Substitutions in a nanobody against Enterococcus RelE

The target was the addiction module toxin RelE from Enterococcus: MGNSLYSLSIAAQVERDLKEITFYLTELGMYQTNVDQLVNNIFDGLDQLQTHPLSGSPLANKTIIPTEIRYLIIDEYLIFYEVVERAVNVYRILSSKQDFINILKLN

The starting nanobody, numbered sequentially along its chain, was: QLQLVESGGGLVQAGGSMRLSCAASGSIAGSYIGWHRQAPGKQRELVAAIKSDETKYDDSVKGRFTISRDNTKNTVYLQMNSLKVEDTAVYYCARMFFFSSFSSYWGQGTQVTVSS

Backbone model:
Amino acid sequence: MGNSLYSLSIAAQVERDLKEITFYLTELGMYQTNVDQLVNNIFDGLDQLQTHPLSGSPLANKTIIPTEIRYLIIDEYLIFYEVVERAVNVYRILSSKQDFINILKLN
Amino acid sequence: QLQLVESGGGLVQAGGSMRLSCAASGSIAGSYIGWHRQAPGKQRELVAAIKSDETKYDDSVKGRFTISRDNTKNTVYLQMNSLKVEDTAVYYCARMFFFSSFSSYWGQGTQVTVSS
């Protein structure tokens, strides 16, 4: 049978992004079980990308600078990634409410 | 979704040994698997992690605990030696993406109680 599973390469900044998100939500009073569920949903999204790497949306539709970055929506957060050969390179996880175009330097 | 089930916990006297098992519902080849623990009133903390043959340990258990795996049984083990009362906790195994406490699923875990 063919190998349909893409490798997953996660940038170190993604761990920092998750730490900031979970700390922020905890400070807002979110229960640990709800924070855990968000993390589960994000990891489920990452698993989805390994089998369906093109399931996210192209970011190029939102920028004037050409980019191969795609994003997957999980609750109010966006997983930013790129597909390169048989790898999914995950760069950032940011709130949809942040200025992610500026943060990603695509302006 | 890969499911991981913990077993092997129980009551043991300080200085004793215990082996925990983490059975997976499917292949764990290529997966980063960690043992975590949570003592009453404390946050979950990573204890040990393994990917392929690479292992990492928290400083508090280094030299006393050994993580290993058997890919033919899809099982990860935590051998705990020289147990201390402060090792008392619920122990969880989970798939990870980082060397941290993040994971994709938290089960019921297995209780380890170390008595003096």

All structures were predicted, and effects on binding were estimated from the modelled interfaces rather than measured.

1. The first step changed Met96 to Gly and Ser103 to Ala in the binder's CDR3 loop. Met96 had no consistent target contact, while Ser103 grazed the target's Val39, Asn40 and Phe43. The variant ranked higher and became the parent sequence. Ala103 kept those light contacts and Gly96 brushed target Phe43, differences too small to explain the gain or assign it to either substitution.

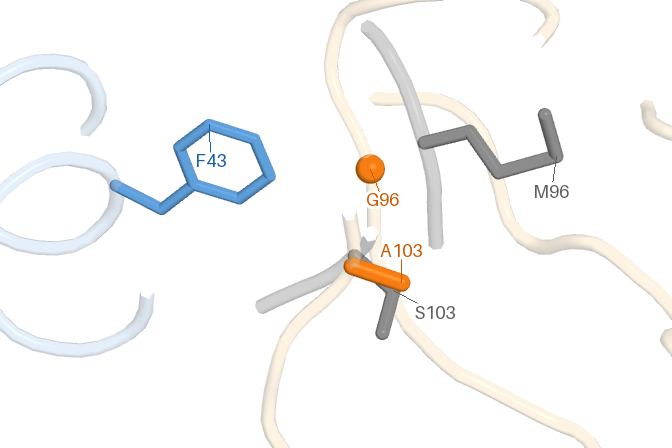
Met96 to Gly and Ser103 to Ala near target Phe43, with old side chains gray, new ones orange and target residues blue. In every panel, a dashed line is a polar contact in that particular model; some don't hold up in repeat predictions, and the text doesn't count them.

2. Phe98 to Gly removed a CDR3 ring that lay against the target's Ile10, Val14, Glu15, Leu18 and Phe43. The design ranked lower and was dropped. Gly98 made no lasting contact, and binder Phe97 exchanged target Leu8 and Leu46 for Val14 and Leu18. One ring apparently could not cover this largely hydrophobic surface alone.

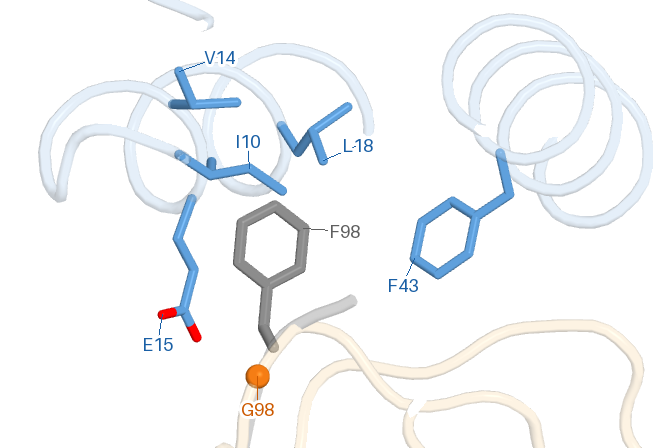
Phe98 to Gly, with target Ile10, Val14, Glu15, Leu18 and Phe43.

3. Phe102 to Tyr was paired with Tyr105 to Phe, both in CDR3. Phe102 had touched the target's Glu15, Leu18, Lys19, Val39 and Phe43, and Tyr105 had hydrogen-bonded to target Asp44. The pair ranked lower and was not kept. The complex could not be modelled reliably, so contacts offered no explanation.

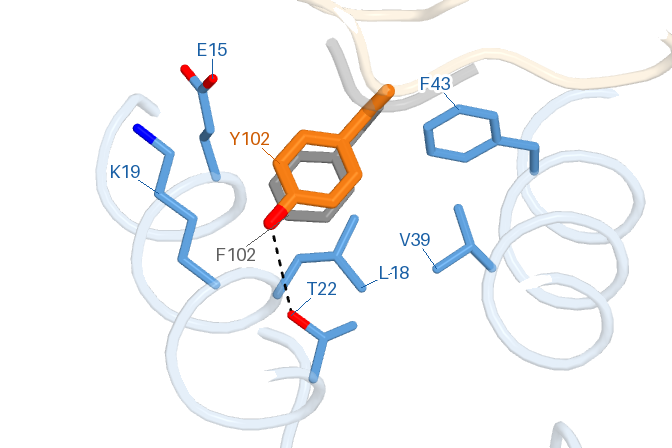
Phe102 to Tyr beside target Glu15, Leu18, Lys19, Val39 and Phe43.

4. Phe98 to Lys and Phe102 to Lys replaced the rings covering the target from Ile10 and Val14 across to Lys19 and Val39. The result ranked far lower, and the parent sequence stood. No dependable binding geometry emerged, but placing positive charges on a mostly nonpolar patch was probably costly.

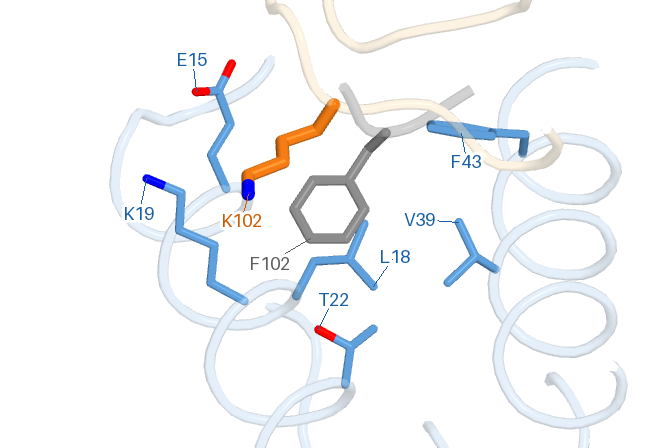
Phe102 to Lys beside target Glu15, Leu18, Lys19, Val39 and Phe43.

5. Phe102 to Ile was tested alone, replacing the ring that met target Glu15, Leu18, Lys19, Val39 and Phe43. This design ranked far higher and became the parent sequence. Ile102 rested on target Leu18, Lys19 and Thr22. In the binder's framework, Arg44 gained contact with target Gln32 and a salt bridge to Asp36, which binder Trp106 also reached. The smaller hydrophobic side chain may have fitted the helical surface better and let the framework settle closer.

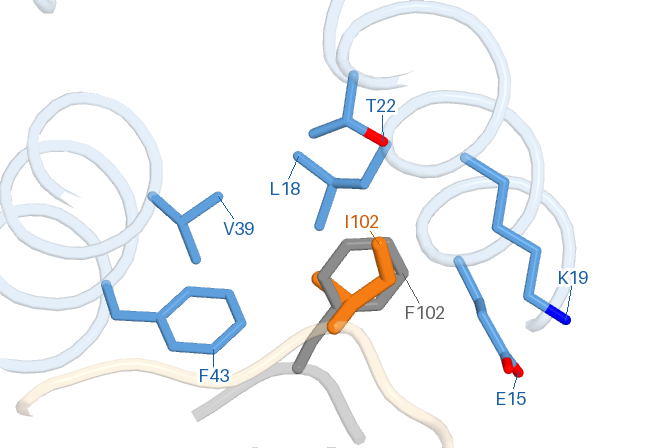
Phe102 to Ile, with target Glu15, Leu18, Lys19, Thr22, Val39 and Phe43.

6. Two CDR3 substitutions followed, Phe97 to Tyr and Ser104 to Ile. Phe97 had sat against target Leu8, Ile10, Phe43 and Leu46, and Ser104 against target Val39, Asn40 and Phe43. Ranking far lower, the variant was discarded. The binder docked differently, with Tyr97 adding hydrogen bonds to target Asp47 and Ile104 meeting target Leu18, Thr22, Val39 and Phe43. Extra bulk at position 104 may have forced the shift.

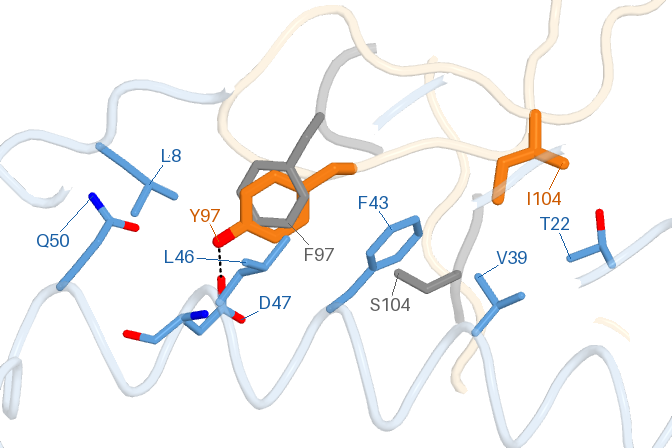
Phe97 to Tyr and Ser104 to Ile among target Leu8, Thr22, Val39, Phe43 and Asp47.

7. Phe98 to Gly was combined with Ser104 to Gly, removing the ring over target Ile10, Val14 and Leu18 and the serine beside target Val39, Asn40 and Phe43. The combination ranked far lower and was set aside. Gly98 lost hold of the target, Gly104 only skimmed it, and binder Arg44 lost its salt bridge. Given step 2, the missing ring was the likelier cause.

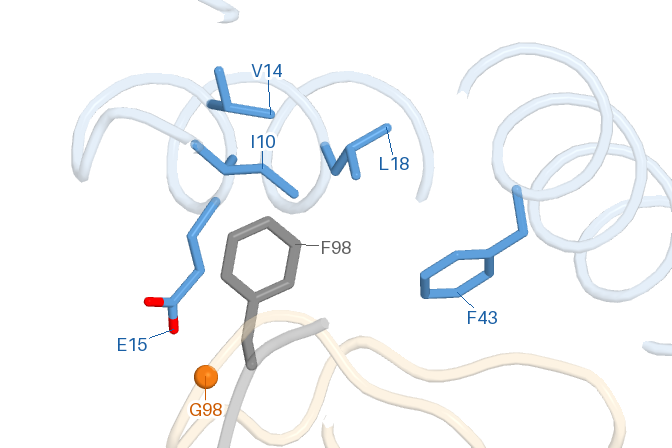
Phe98 to Gly opposite target Ile10, Val14, Glu15, Leu18 and Phe43.

8. Ser104 to Gly was next paired with Ser52 to Asp in CDR2. Ser104 had contacted target Val39, Asn40 and Phe43, whereas Ser52 had no regular partner. The design ranked higher, and both substitutions were carried forward. Asp52 stayed out of contact and Gly104 touched only lightly. Binder Phe98 left target Phe43, but binder Tyr105 gained packing against Phe43 and Asp44 and a hydrogen bond to the Asp44 backbone. Glycine may have made room for the tyrosine, although its effect was not isolated.

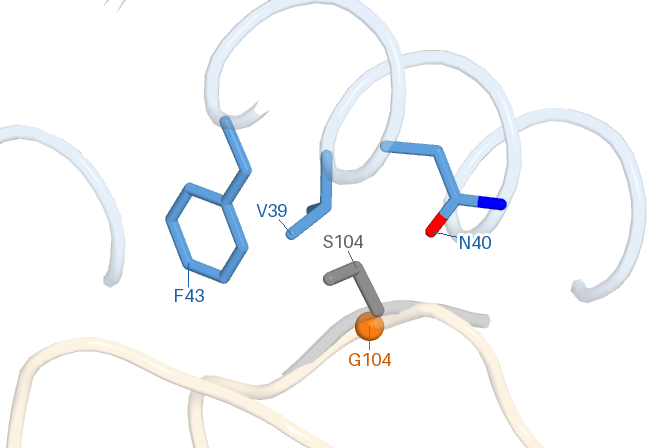
Ser104 to Gly, with target Val39, Asn40 and Phe43.

9. Phe97 to Val and Tyr105 to Thr replaced two aromatic side chains. The first had covered target Leu8, Ile10, Phe43 and Leu46, and the second had engaged target Asn40, Phe43 and Asp44. The parent sequence was retained, as the variant ranked far lower. Val97 no longer reached Leu8, and Thr105 offered only hydrogen bonding to Asn40. The shorter residues presumably buried too little surface.

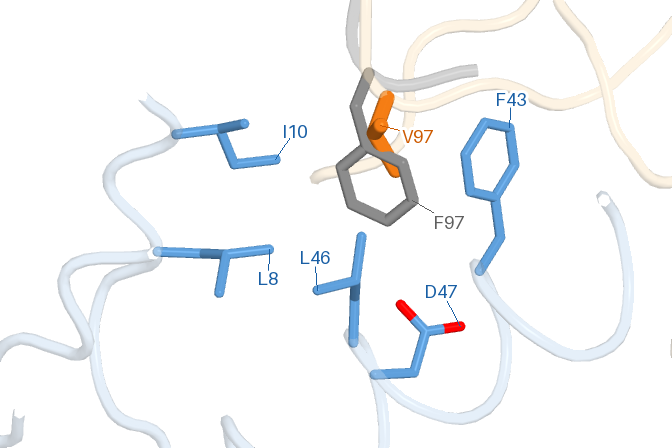
Phe97 to Val, with target Leu8, Ile10, Phe43, Leu46 and Asp47.

10. Phe98 to Gly was tried with Ser100 to Leu, also in CDR3. Phe98 had lain on target Ile10, Val14, Glu15 and Leu18, and Ser100 had hydrogen-bonded to Glu15. This variant ranked lower and was not adopted. Gly98 had no stable partner, while Leu100 met target Ile10, Glu15 and Phe43. The leucine seemed to fill part of the vacated site without fully replacing the ring.

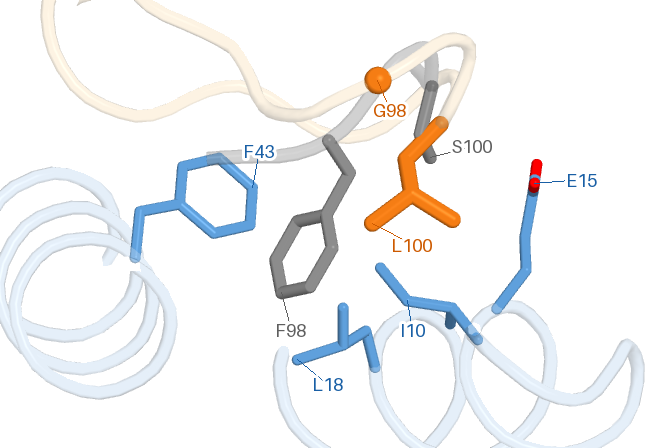
Phe98 to Gly and Ser100 to Leu near target Ile10, Glu15, Leu18 and Phe43, with the old binder superimposed on the new pose.

11. Phe98 to Ile and Ser100 to Lys altered the same two residues, which had covered the target's Ile10, Val14, Glu15 and Leu18. A far lower ranking left the parent sequence unchanged. Ile98 reached only Ile10, and Lys100 bonded to Glu15 through its backbone, forming no salt bridge. Binder Phe99 moved onto target Ile10, Val14 and Glu15, but apparently could not make up for the lost packing.

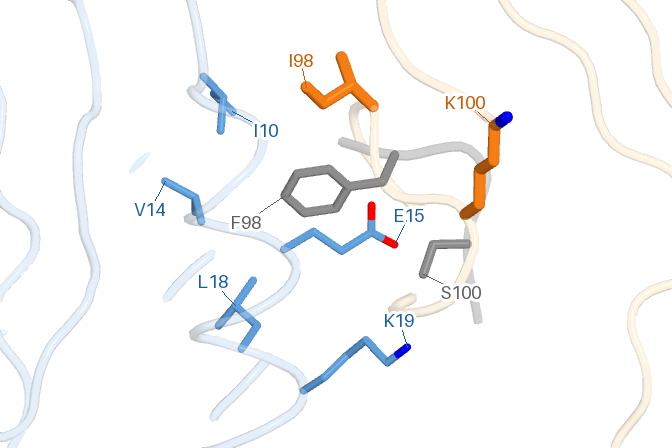
Phe98 to Ile and Ser100 to Lys, with target Ile10, Val14, Glu15, Leu18 and Lys19.

12. Phe97 to Tyr returned, now with Phe99 to Pro in the same loop. Phe97 had contacted target Leu8, Ile10, Phe43 and Leu46, while Phe99 had no persistent contact. The pair ranked higher and entered the parent sequence. Tyr97 preserved the packing and added hydrogen bonds to target Asp47 and Gln50, and binder Phe98 regained target Phe43. The hydroxyl probably suited the polar rim of the patch, while Pro99, still out of contact, may have stiffened the loop. Their contributions could not be separated.

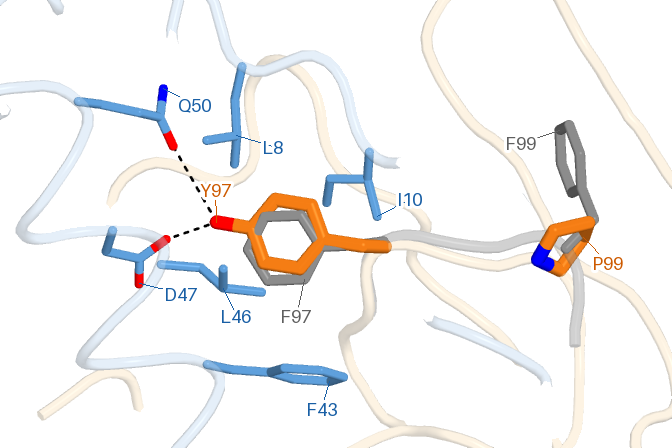
Phe97 to Tyr and Phe99 to Pro, with target Leu8, Ile10, Phe43, Leu46, Asp47 and Gln50.

13. Gly96 to Leu and Tyr105 to Trp enlarged a residue that had brushed target Phe43 and another that had packed and hydrogen-bonded along target Asn40, Phe43 and Asp44. The design ranked far lower and was rejected. Leu96 made no consistent contact. Trp105 kept the packing and its backbone bond to Asn40 but lost the other hydrogen bonds. Either that loss or distortion of the loop by leucine could have been responsible.

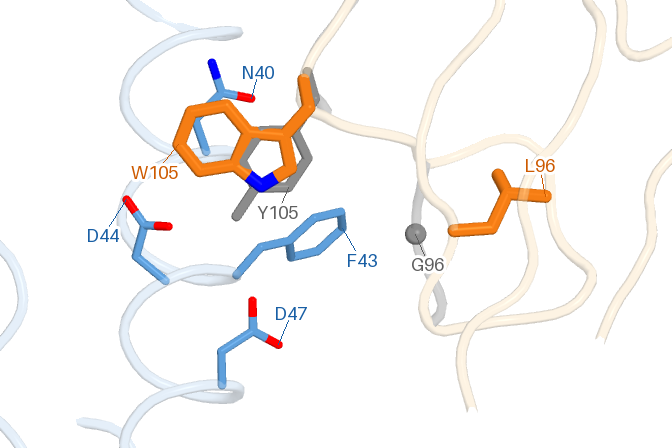
Gly96 to Leu and Tyr105 to Trp, with target Asn40, Phe43, Asp44 and Asp47.

14. Ile102 to Glu was combined with Gly104 to Trp. Ile102 had rested on target Leu18 and Lys19, and Gly104 had skimmed target Val39, Asn40 and Phe43. This pair also ranked far lower and was dropped. Glu102 disengaged, Trp104 made only glancing contact, and binder Tyr105 lost its backbone bond to Asn40. A carboxylate was probably a poor partner for Leu18, and tryptophan may have held the loop off the helix.

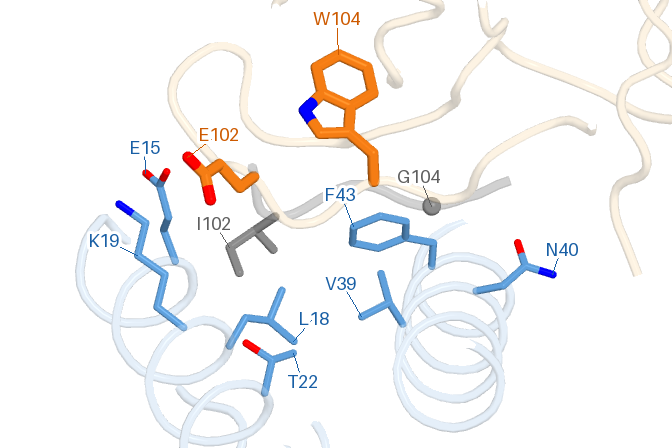
Ile102 to Glu and Gly104 to Trp near target Leu18, Lys19, Val39, Asn40 and Phe43.

15. Phe98 to Gly was made alone in the current parent sequence, where the ring touched target Ile10, Val14, Glu15, Leu18 and Phe43. It ranked far lower and was not kept. Glycine maintained none of these contacts, and binder Arg44 left target Gln32. The earlier gains had evidently not made this ring dispensable.

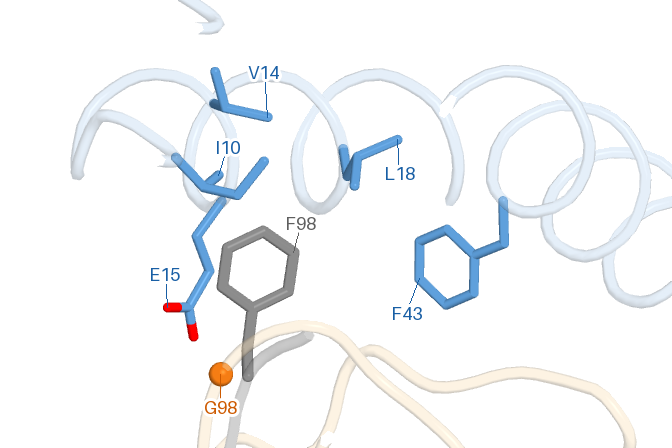
Phe98 to Gly facing target Ile10, Val14, Glu15, Leu18 and Phe43.

16. Gly96 to Val and Tyr97 to Met changed the glycine near target Phe43 and the tyrosine spanning target Leu8, Ile10, Phe43, Leu46, Asp47 and Gln50. The variant ranked far lower than the parent sequence, which was retained. Val96 still only grazed Phe43. Met97 met target Leu18, Phe43 and Leu46, giving up the strand residues Leu8 and Ile10 along with the hydrogen bonds. A flexible chain seemed a poor replacement for the ring, though valine may also have strained the loop.

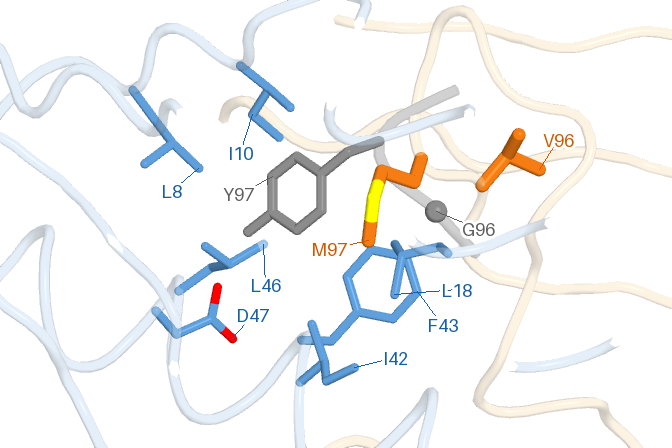
Gly96 to Val and Tyr97 to Met among target Leu8, Ile10, Leu18, Phe43, Leu46 and Asp47.

17. Phe98 to Tyr and Ser100 to Asn modified the ring on target Ile10, Val14, Glu15, Leu18 and Phe43 and the serine bonded to Glu15. The design ranked lower and went no further. Tyr98 hydrogen-bonded to the backbone of target Ile10 and Ala12 and touched Ala11, but left Val14, Leu18 and Phe43. Asn100 merely brushed target Lys19. The hydroxyl may have drawn the ring out of its hydrophobic site.

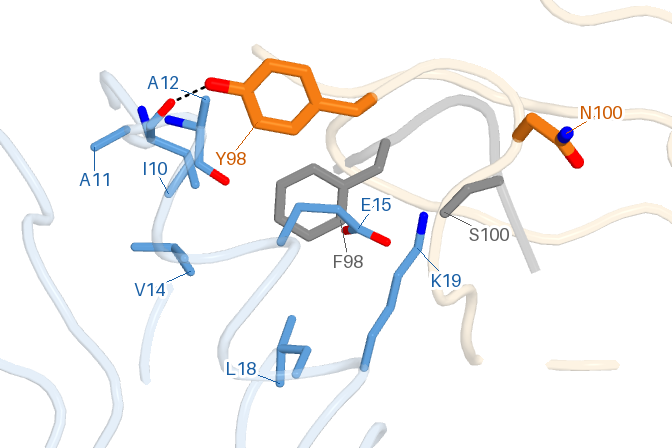
Phe98 to Tyr and Ser100 to Asn, with target Ile10, Ala11, Ala12, Val14, Glu15, Leu18 and Lys19.

18. Gly96 to Phe accompanied Tyr97 to Phe. Gly96 had lightly touched target Phe43, and Tyr97 had linked the hydrophobic patch to target Asp47 and Gln50. The ranking was lower, so neither was kept. Phe96 added no real packing, and Phe97 retained the nonpolar contacts without the hydrogen bonds. Binder Gln1 gained contacts, but Arg44 and Trp106 lost target Asp36. The missing hydroxyl and a shifted framework were both plausible causes.

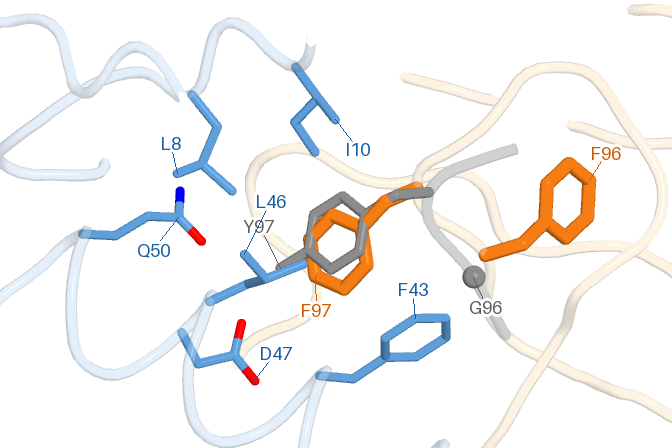
Gly96 to Phe and Tyr97 to Phe, with target Leu8, Ile10, Phe43, Leu46, Asp47 and Gln50.

19. Tyr105 to Asn replaced the ring that lay along target Asn40, Phe43 and Asp44 and hydrogen-bonded to Asn40 and Asp44. The substitution ranked lower and was discarded. Only the bond from the binder's backbone to Asn40 survived, suggesting that a short polar side chain could not span this stretch of helix.

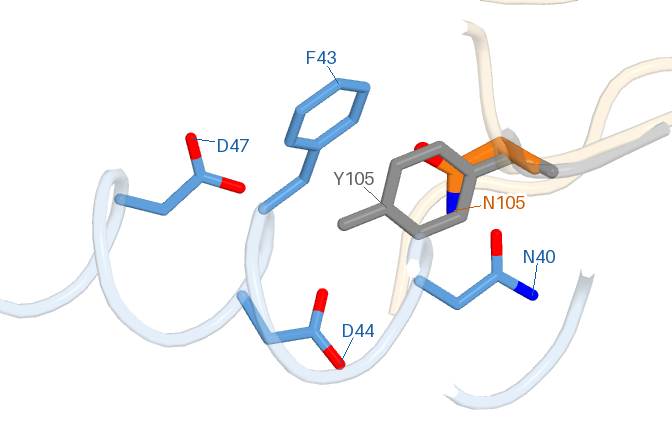
Tyr105 to Asn, with target Asn40, Phe43, Asp44 and Asp47.

The best design came from step 12 and ranked far higher than the start, with a confidently predicted interface. It carried Ser52 to Asp, Met96 to Gly, Phe97 to Tyr, Phe99 to Pro, Phe102 to Ile, Ser103 to Ala and Ser104 to Gly.

Its sequence was: QLQLVESGGGLVQAGGSMRLSCAASGSIAGSYIGWHRQAPGKQRELVAAIKDDETKYDDSVKGRFTISRDNTKNTVYLQMNSLKVEDTAVYYCARGYFPSSIAGYWGQGTQVTVSS

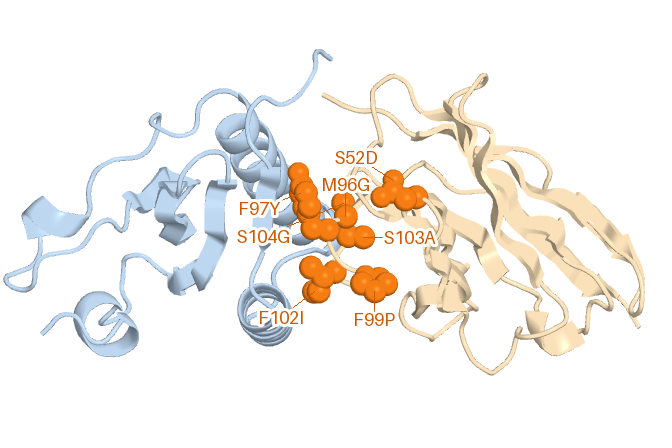
The final complex, with the target pale blue, the binder pale orange and side chains that differ from the start as orange spheres.

Overall, the predictions favored a CDR3 that covered the target's hydrophobic surface around Ile10, Leu18 and Phe43 and hydrogen-bonded to its polar rim. On the binder, they favored phenylalanine at 98 for the nonpolar center, tyrosine at 97 and 105 for packing with hydrogen bonds, and the compact, hydrophobic isoleucine at 102. Binder Gln1, Arg44, Arg95 and Ser100 supported this core by pairing with target Asp44, Asp36, Asp47 and Glu15, respectively. The predictions disfavored losing the rings at 97, 98 or 105. Designs with a charge or an added hydroxyl at 98 or 102, or with bulky residues at 96 or 104, where glycine fared best, also ranked lower, although those changes were tested only alongside other substitutions.